# Mutational analysis of an Fv designed against a winged helix-turn-helix regulator

The starting design was an antibody Fv modelled across the helices, strands and loops of a winged helix-turn-helix transcriptional regulator from Actinomycetes.

Target sequence: MALLALGEGRYRFNALRRRIDGVSERMLSQTLQTLERDGMLTREVLTAIPPRVEYSLTPLGARVAEQLRGLADLLEASVPELQTARDTHERDRG

Starting design: VH: QVQLVQSGAEVKKPGSSVKVSCKASGYTYTNQFAHWVRQAPGQGLEWIGWIWINWGETEYNEKFKGKATITADESTNTAYMELSSLRSEDTAVYYCARDSEATDDIYWGQGTLVTVSS VL: DIQMTQSPSTLSASVGDRVTITCRSSQSLLDDDGDNLLEWYQQKPGKAPKLLIYKADELYSGVPARFSGSGSGTEFTLTISSLQPDDFATYYCFQSYSSNYTFGQGTKVEVK

Computed backbone of the complex, before any changes:
Amino acid sequence: MALLALGEGRYRFNALRRRIDGVSERMLSQTLQTLERDGMLTREVLTAIPPRVEYSLTPLGARVAEQLRGLADLLEASVPELQTARDTHERDRG
Amino acid sequence: QVQLVQSGAEVKKPGSSVKVSCKASGYTYTNQFAHWVRQAPGQGLEWIGWIWINWGETEYNEKFKGKATITADESTNTAYMELSSLRSEDTAVYYCARDSEATDDIYWGQGTLVTVSS
Amino acid sequence: DIQMTQSPSTLSASVGDRVTITCRSSQSLLDDDGDNLLEWYQQKPGKAPKLLIYKADELYSGVPARFSGSGSGTEFTLTISSLQPDDFATYYCFQSYSSNYTFGQGTKVEVK
């Protein structure tokens, strides 16, 4: 969910960690490296002592995040229908 | 708990090179920087450069470009600094420091004395 | 390069004295977030520097409350409210606002 959070604006590492429930330092570090390798993320080292780095989306990353936001909004709005469908499916299988 | 241990003192001749190491133990963050700072005898502190270990990015004080090369081995949690074309002016204690975006803490190694003499 | 100038270069003081050290930068160290990218370090002979203050006025973890920092922009002050025997040392300011990061020349605080 780092991509969705970065769609909101620029983040520093710990702010992004707090924004994403349950993400560890290691998981977030690896995710940011993957996003940068894939051309979706830029980073700017403001200082190195103490470290202050801002993370933000490239134009490509912003477009992908917008599409993911739309999907997330659809799923959130559809929770009652999804839950009903899952309950029916499991009853029919069981 | 966290300890930075640097390699031992070195005595070198002018024109040679030296590689100083800085191994961290007890340091659990993956998103980390290593910094190198020197202090000539009786003098103040000079920043040499840093490496962002997990990204491989470096930045150097302009004075040390072409003189210092900073590297790291993430698998052994060890940072390195190599100094080339040593001169007597390079005689100093060389310190490493480690910090991370994930914490406000900074840790320092014990220093490595490099002596350059004929 | 941002030049960092400390005063005084040497300061003689007694236990219990209030000690004030100043640091001036050739450029503002205030960033876009309103933080001053200025640190204070303490160093004793043969030892690595120890961080005391970061962001000009924030006390580093484990540093005694008698240490404080103040100032903004181009002028900064380290204050020791009541000097203790452990405080005789050399103090450096340090800027990380812009590469090449630079230290001040140091202020030696010695026993009167």

Heavy- and light-chain residues carry the prefixes H: and L:, target residues carry none, and each chain is numbered sequentially. CDR-H1 met helical E25 and R26, while CDR-H2 covered strand residues R43, V45, V53 and Y55. Both chains surrounded the A48–P51 loop, and CDR-L1 aspartates paired with R12 and R52. All structures and binding changes were computed, and none was checked by measurement.

## 1. H:N54D and H:W55F

H:N54D with H:W55F was predicted to harm binding. Originally, H:N54 hydrogen-bonded to S29, and H:W55 lay against L32, Q33, E36 and R43. The mutant could not be placed reliably, so its contacts were unknown.

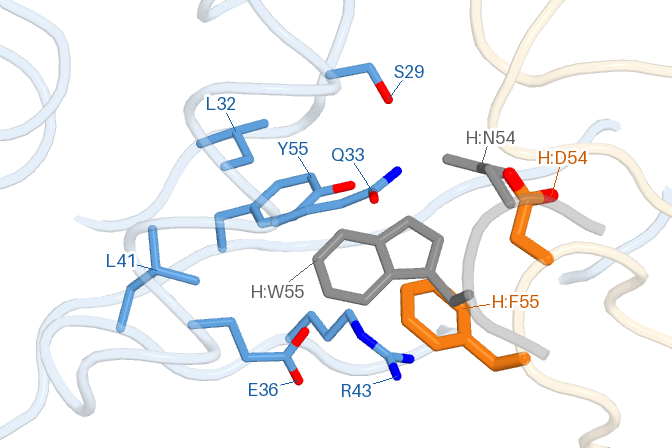
H:N54D and H:W55F near S29, Q33 and R43, with old side chains gray, new ones orange and target residues blue. Each close-up shows one of several predicted models, with close polar atoms joined by dashes; the text follows the consensus of the predictions, so the two can differ.

## 2. H:W55F and H:E57Q

Benchmarked against the starting design, the H:W55F/H:E57Q mutant ranked lower for predicted binding. It gave up both the tryptophan and the charge that paired with R43, and its position on the target was uncertain.

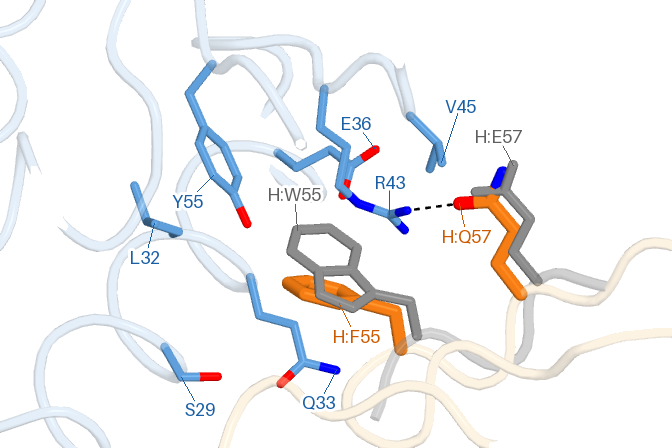
H:W55F and H:E57Q near E36, R43 and V45.

## 3. H:W55F

With H:W55F alone, the target was expected to be held more weakly. No dependable model emerged, but the smaller ring may have failed to span the surface from L32 to R43.

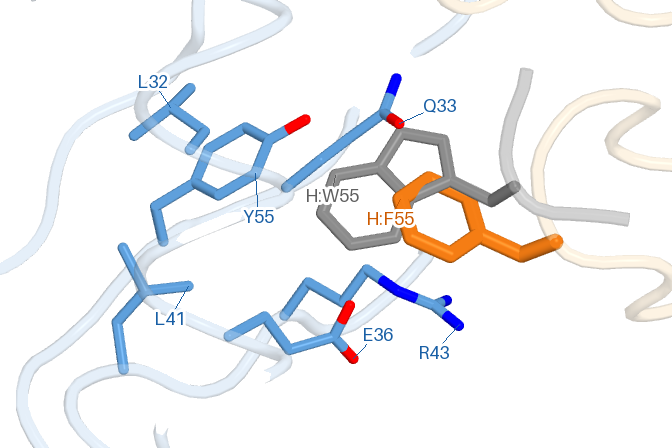
H:W55F near L32, Q33, E36 and R43.

## 4. H:E57Q and H:D99N

If tested, H:E57Q with H:D99N was expected to come out ahead of the starting design. H:Q57 lost the R43 salt bridge and only grazed R43 and V45. H:N99 kept the P51 contact and gained a hydrogen bond to the A48 backbone, plausibly because an amide can donate where a carboxylate cannot. Neither mutation was isolated, and the double mutant became the working design.

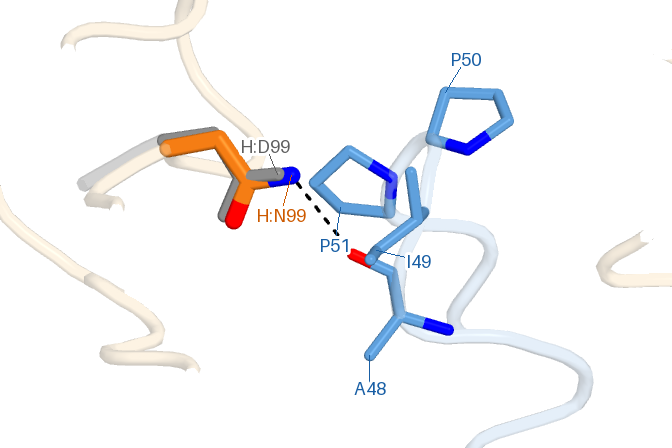
H:D99N near A48 and P51.

## 5. H:Q57I and H:A102N

For predicted binding, H:Q57I with H:A102N was harmful. H:I57 merely brushed R43. H:N102 kept the alanine's contact with E25, adding F13 and a backbone hydrogen bond to N14. Losses elsewhere, including the bond from L:S96 to T47, may have outweighed these gains.

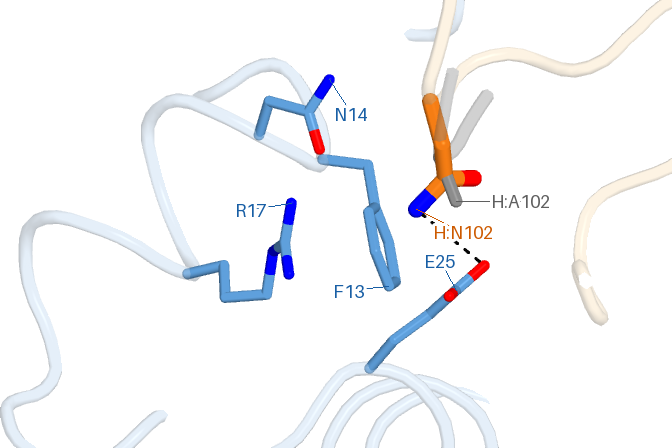
H:A102N near F13, N14 and E25.

## 6. L:S96A

The L:S96A mutant ranked below the working design for computed binding. Alanine still touched I49, but the hydrogen bonds to T47 and the I49 backbone disappeared, as did that between L:Y101 and T47. The serine hydroxyl probably helped align CDR-L3 with the target loop.

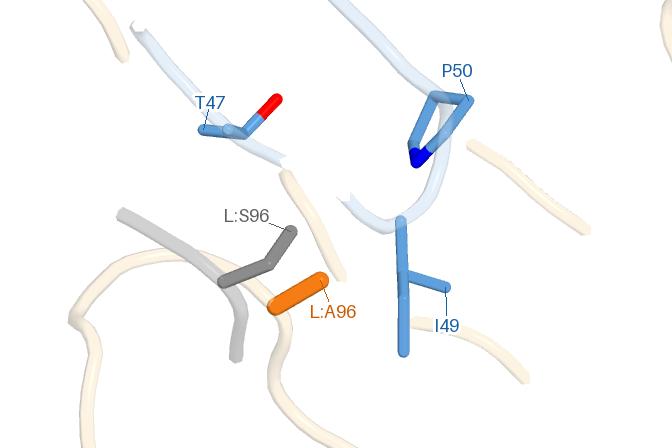
L:S96A near T47, I49 and P50.

## 7. H:Y29F

With H:Y29F, the target was predicted to be held about as tightly as before. Either ring rested on E25, suggesting that the hydroxyl contributed little. The mutation was not retained.

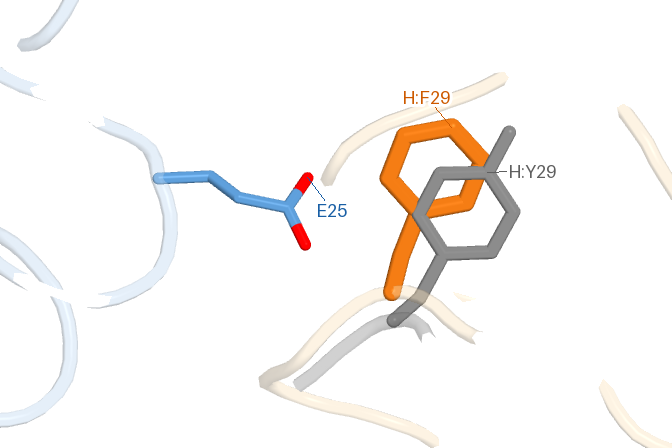
H:Y29F beside E25.

## 8. H:T30V

H:T30V was expected to outperform the working design if tested. Valine gave up a side-chain hydrogen bond to E25 but kept the backbone bond, and it contacted R26 as well as S29. Nearby, H:N31 and H:N54 gained backbone hydrogen bonds to E25 and Q33, respectively. A small nonpolar group apparently suited this helix face, and the mutation was kept.

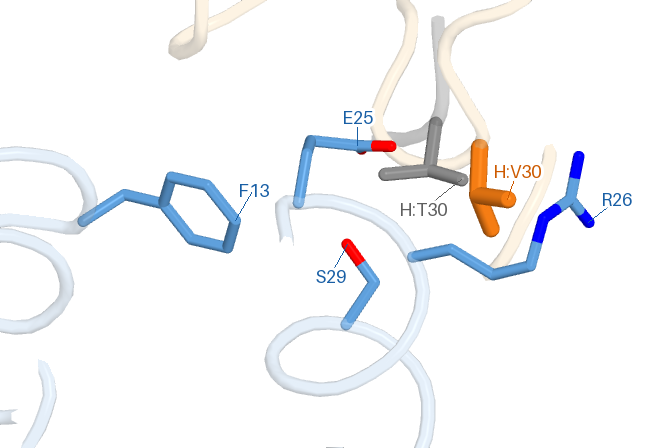
H:T30V near E25, R26 and S29.

## 9. H:N54S and L:F94M

H:N54S with L:F94M was detrimental to modelled binding. Position H:54 lost its backbone hydrogen bond to Q33, which the short serine scarcely reached. L:M94 still met I49, although a flexible chain may support it less well than a ring. The two effects could not be separated.

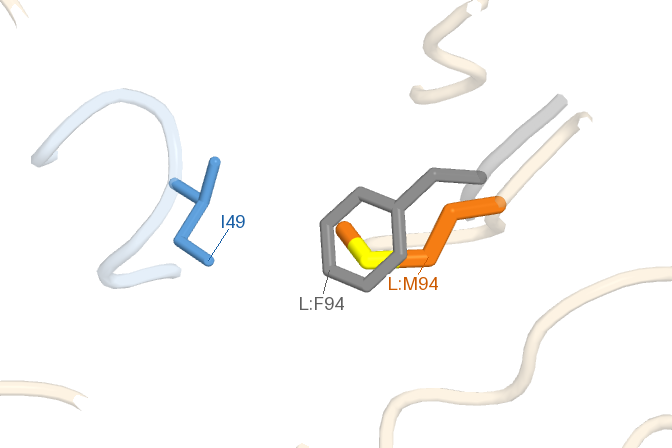
L:F94M beside I49.

## 10. H:V30M and H:N31R

Compared with the working design, the H:V30M/H:N31R mutant ranked lower for predicted binding. Methionine extended to Q30, and arginine reached F13, S29 and Y55, hydrogen-bonding to the last. However, position H:31 lost its backbone bond to E25 and H:W55 left L32, so the longer side chains may have crowded the site.

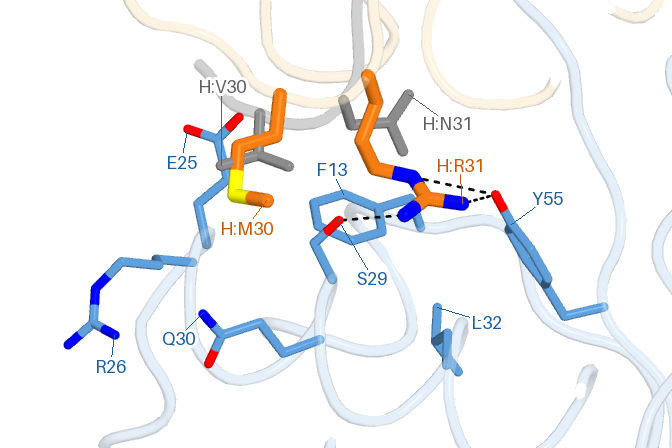
H:V30M and H:N31R near E25, S29, Q30 and Y55.

## 11. L:S96A

Adopting L:S96A, now alongside H:V30, was predicted to loosen the hold on the target. Both of the serine's hydrogen bonds vanished again, and L:Y101 lost its contacts with T47 and I49. This supported an anchoring role for the serine.

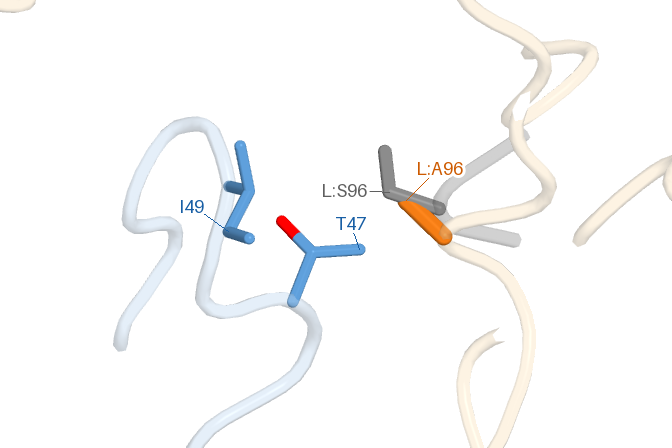
L:S96A near T47 and I49.

## 12. H:N31H and L:Y101T

If tested, H:N31H with L:Y101T was expected to fall far behind the working design. L:Y101 had hydrogen-bonded to T47 and the A48 backbone while leaning on I49, whereas threonine made no lasting contact. H:H31 bonded to S29 and Y55, but H:W55 lost L32, as it had with H:R31. Either mutation could have contributed.

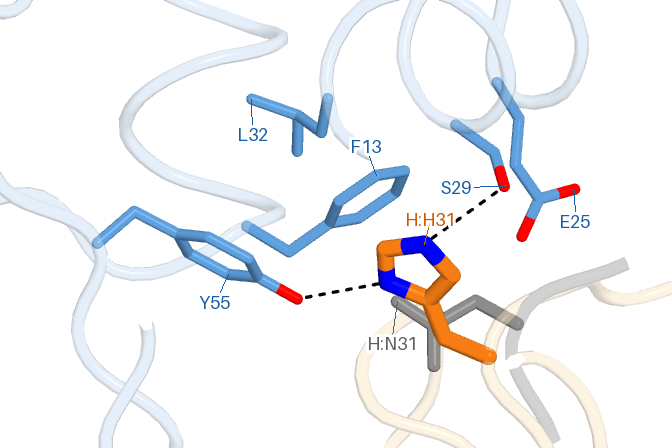
H:N31H near F13, S29 and Y55.

## 13. H:N54D and L:Y101L

For predicted binding, H:N54D with L:Y101L was very harmful. Leucine preserved the I49 contact but neither of the tyrosine's hydrogen bonds, and H:D54 only skimmed S29 and Q33. A second large loss suggested that the tyrosine mattered, although it was never replaced alone.

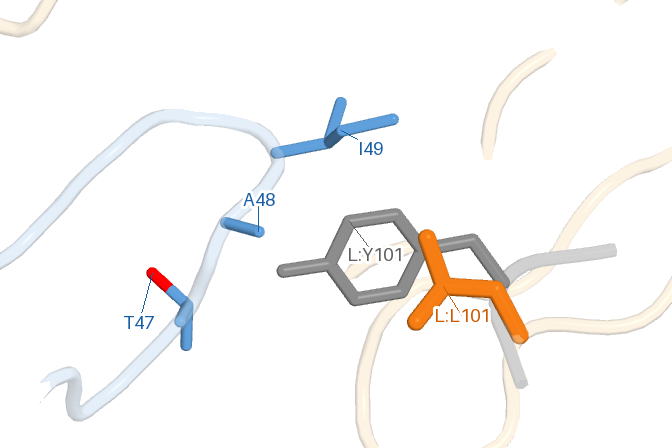
L:Y101L near T47, A48 and I49.

## 14. H:F33I and L:D31G

Benchmarked against the working design, the H:F33I/L:D31G mutant ranked lower for computed binding. Isoleucine retained P51 but lost A48, perhaps because it covered less of the loop than a ring did. Glycine removed a salt bridge to R52, and the cost could not be assigned to either mutation.

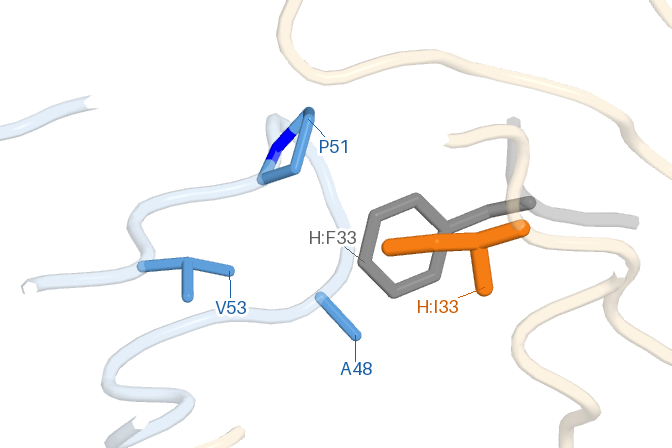
H:F33I near A48, P51 and V53.

## 15. H:W52F

With H:W52F, the target was predicted to be held more tightly. Phenylalanine stayed against R43, V45 and V53 but no longer reached Y55, while H:N31 gained contact with F13 and a hydrogen bond to S29. The smaller ring may have let neighbouring residues settle, although other hydrogen bonds were lost. The mutation was carried forward.

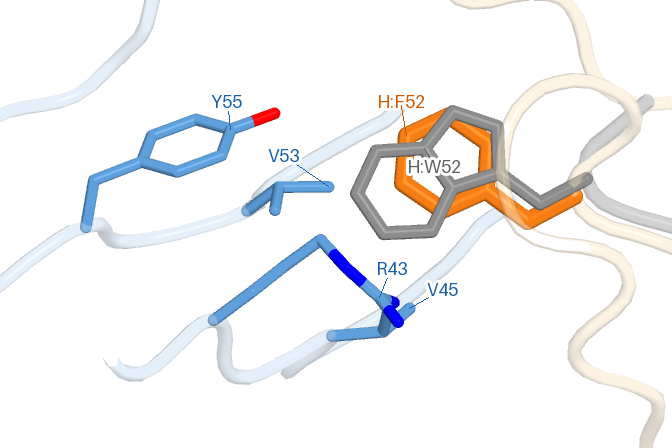
H:W52F near R43, V45, V53 and Y55.

## 16. H:H35F

H:H35F was expected to trail the working design if tested. Histidine had touched both A48 and I49, whereas phenylalanine touched only I49. The smaller, polar ring probably fitted this loop better.

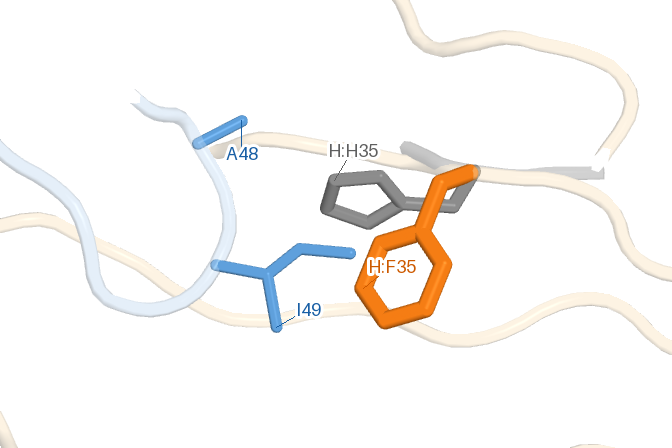
H:H35F near A48 and I49.

## 17. H:N54F and L:D31G

H:N54F with L:D31G was predicted to benefit binding. Where asparagine had come to make only marginal contact, phenylalanine lay along S29, Q30 and Q33. Glycine again forfeited a salt bridge to R52, and H:E101 lost some contacts, but framework H:E74 paired with R26. Broader coverage of the helix was a plausible explanation, though neither mutation was isolated. Both were retained.

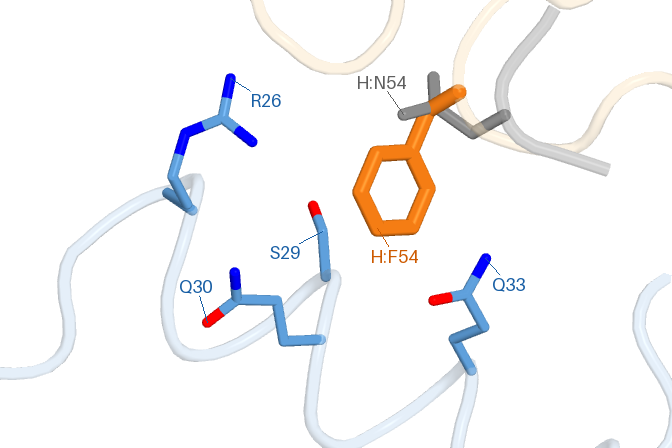
H:N54F near S29, Q30 and Q33.

## Final design and interface preferences

The best design combined H:T30V, H:W52F, H:N54F, H:E57Q, H:D99N and L:D31G. It ranked far above the start for predicted binding, and its interface was modelled with confidence.

Final design: VH: QVQLVQSGAEVKKPGSSVKVSCKASGYTYVNQFAHWVRQAPGQGLEWIGWIFIFWGQTEYNEKFKGKATITADESTNTAYMELSSLRSEDTAVYYCARNSEATDDIYWGQGTLVTVSS VL: DIQMTQSPSTLSASVGDRVTITCRSSQSLLGDDGDNLLEWYQQKPGKAPKLLIYKADELYSGVPARFSGSGSGTEFTLTISSLQPDDFATYYCFQSYSSNYTFGQGTKVEVK

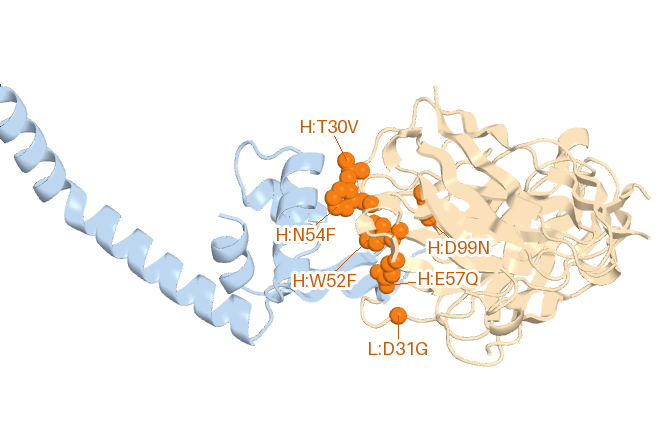
The final complex, with the target pale blue, the binder pale orange and mutated side chains as orange spheres.

At T47–P51, the predictions favored hydrogen-bonding side chains set among rings. L:S96, L:Y101 and H:N99 bonded to the target backbone, while H:F33, H:H35, H:W50 and L:F94 enclosed A48 and I49. Across the strands and helix, the preferred aromatic depended on position: tryptophan at H:55, but phenylalanine at H:52 and, on the evidence of a double mutant, at H:54. Near E25, compact residues fared best, with valine at H:30 and asparagine at H:31.

Acidic residues still paired with R12, R26 and R52, but the salt bridges from H:57 and L:31 could be given up in favorable combinations. The predictions argued against removing the L:S96 hydroxyl or placing phenylalanine at H:35 or H:55. Less directly, through double mutants, they also disfavored replacing L:Y101 or enlarging H:N31, even where a larger side chain added contacts.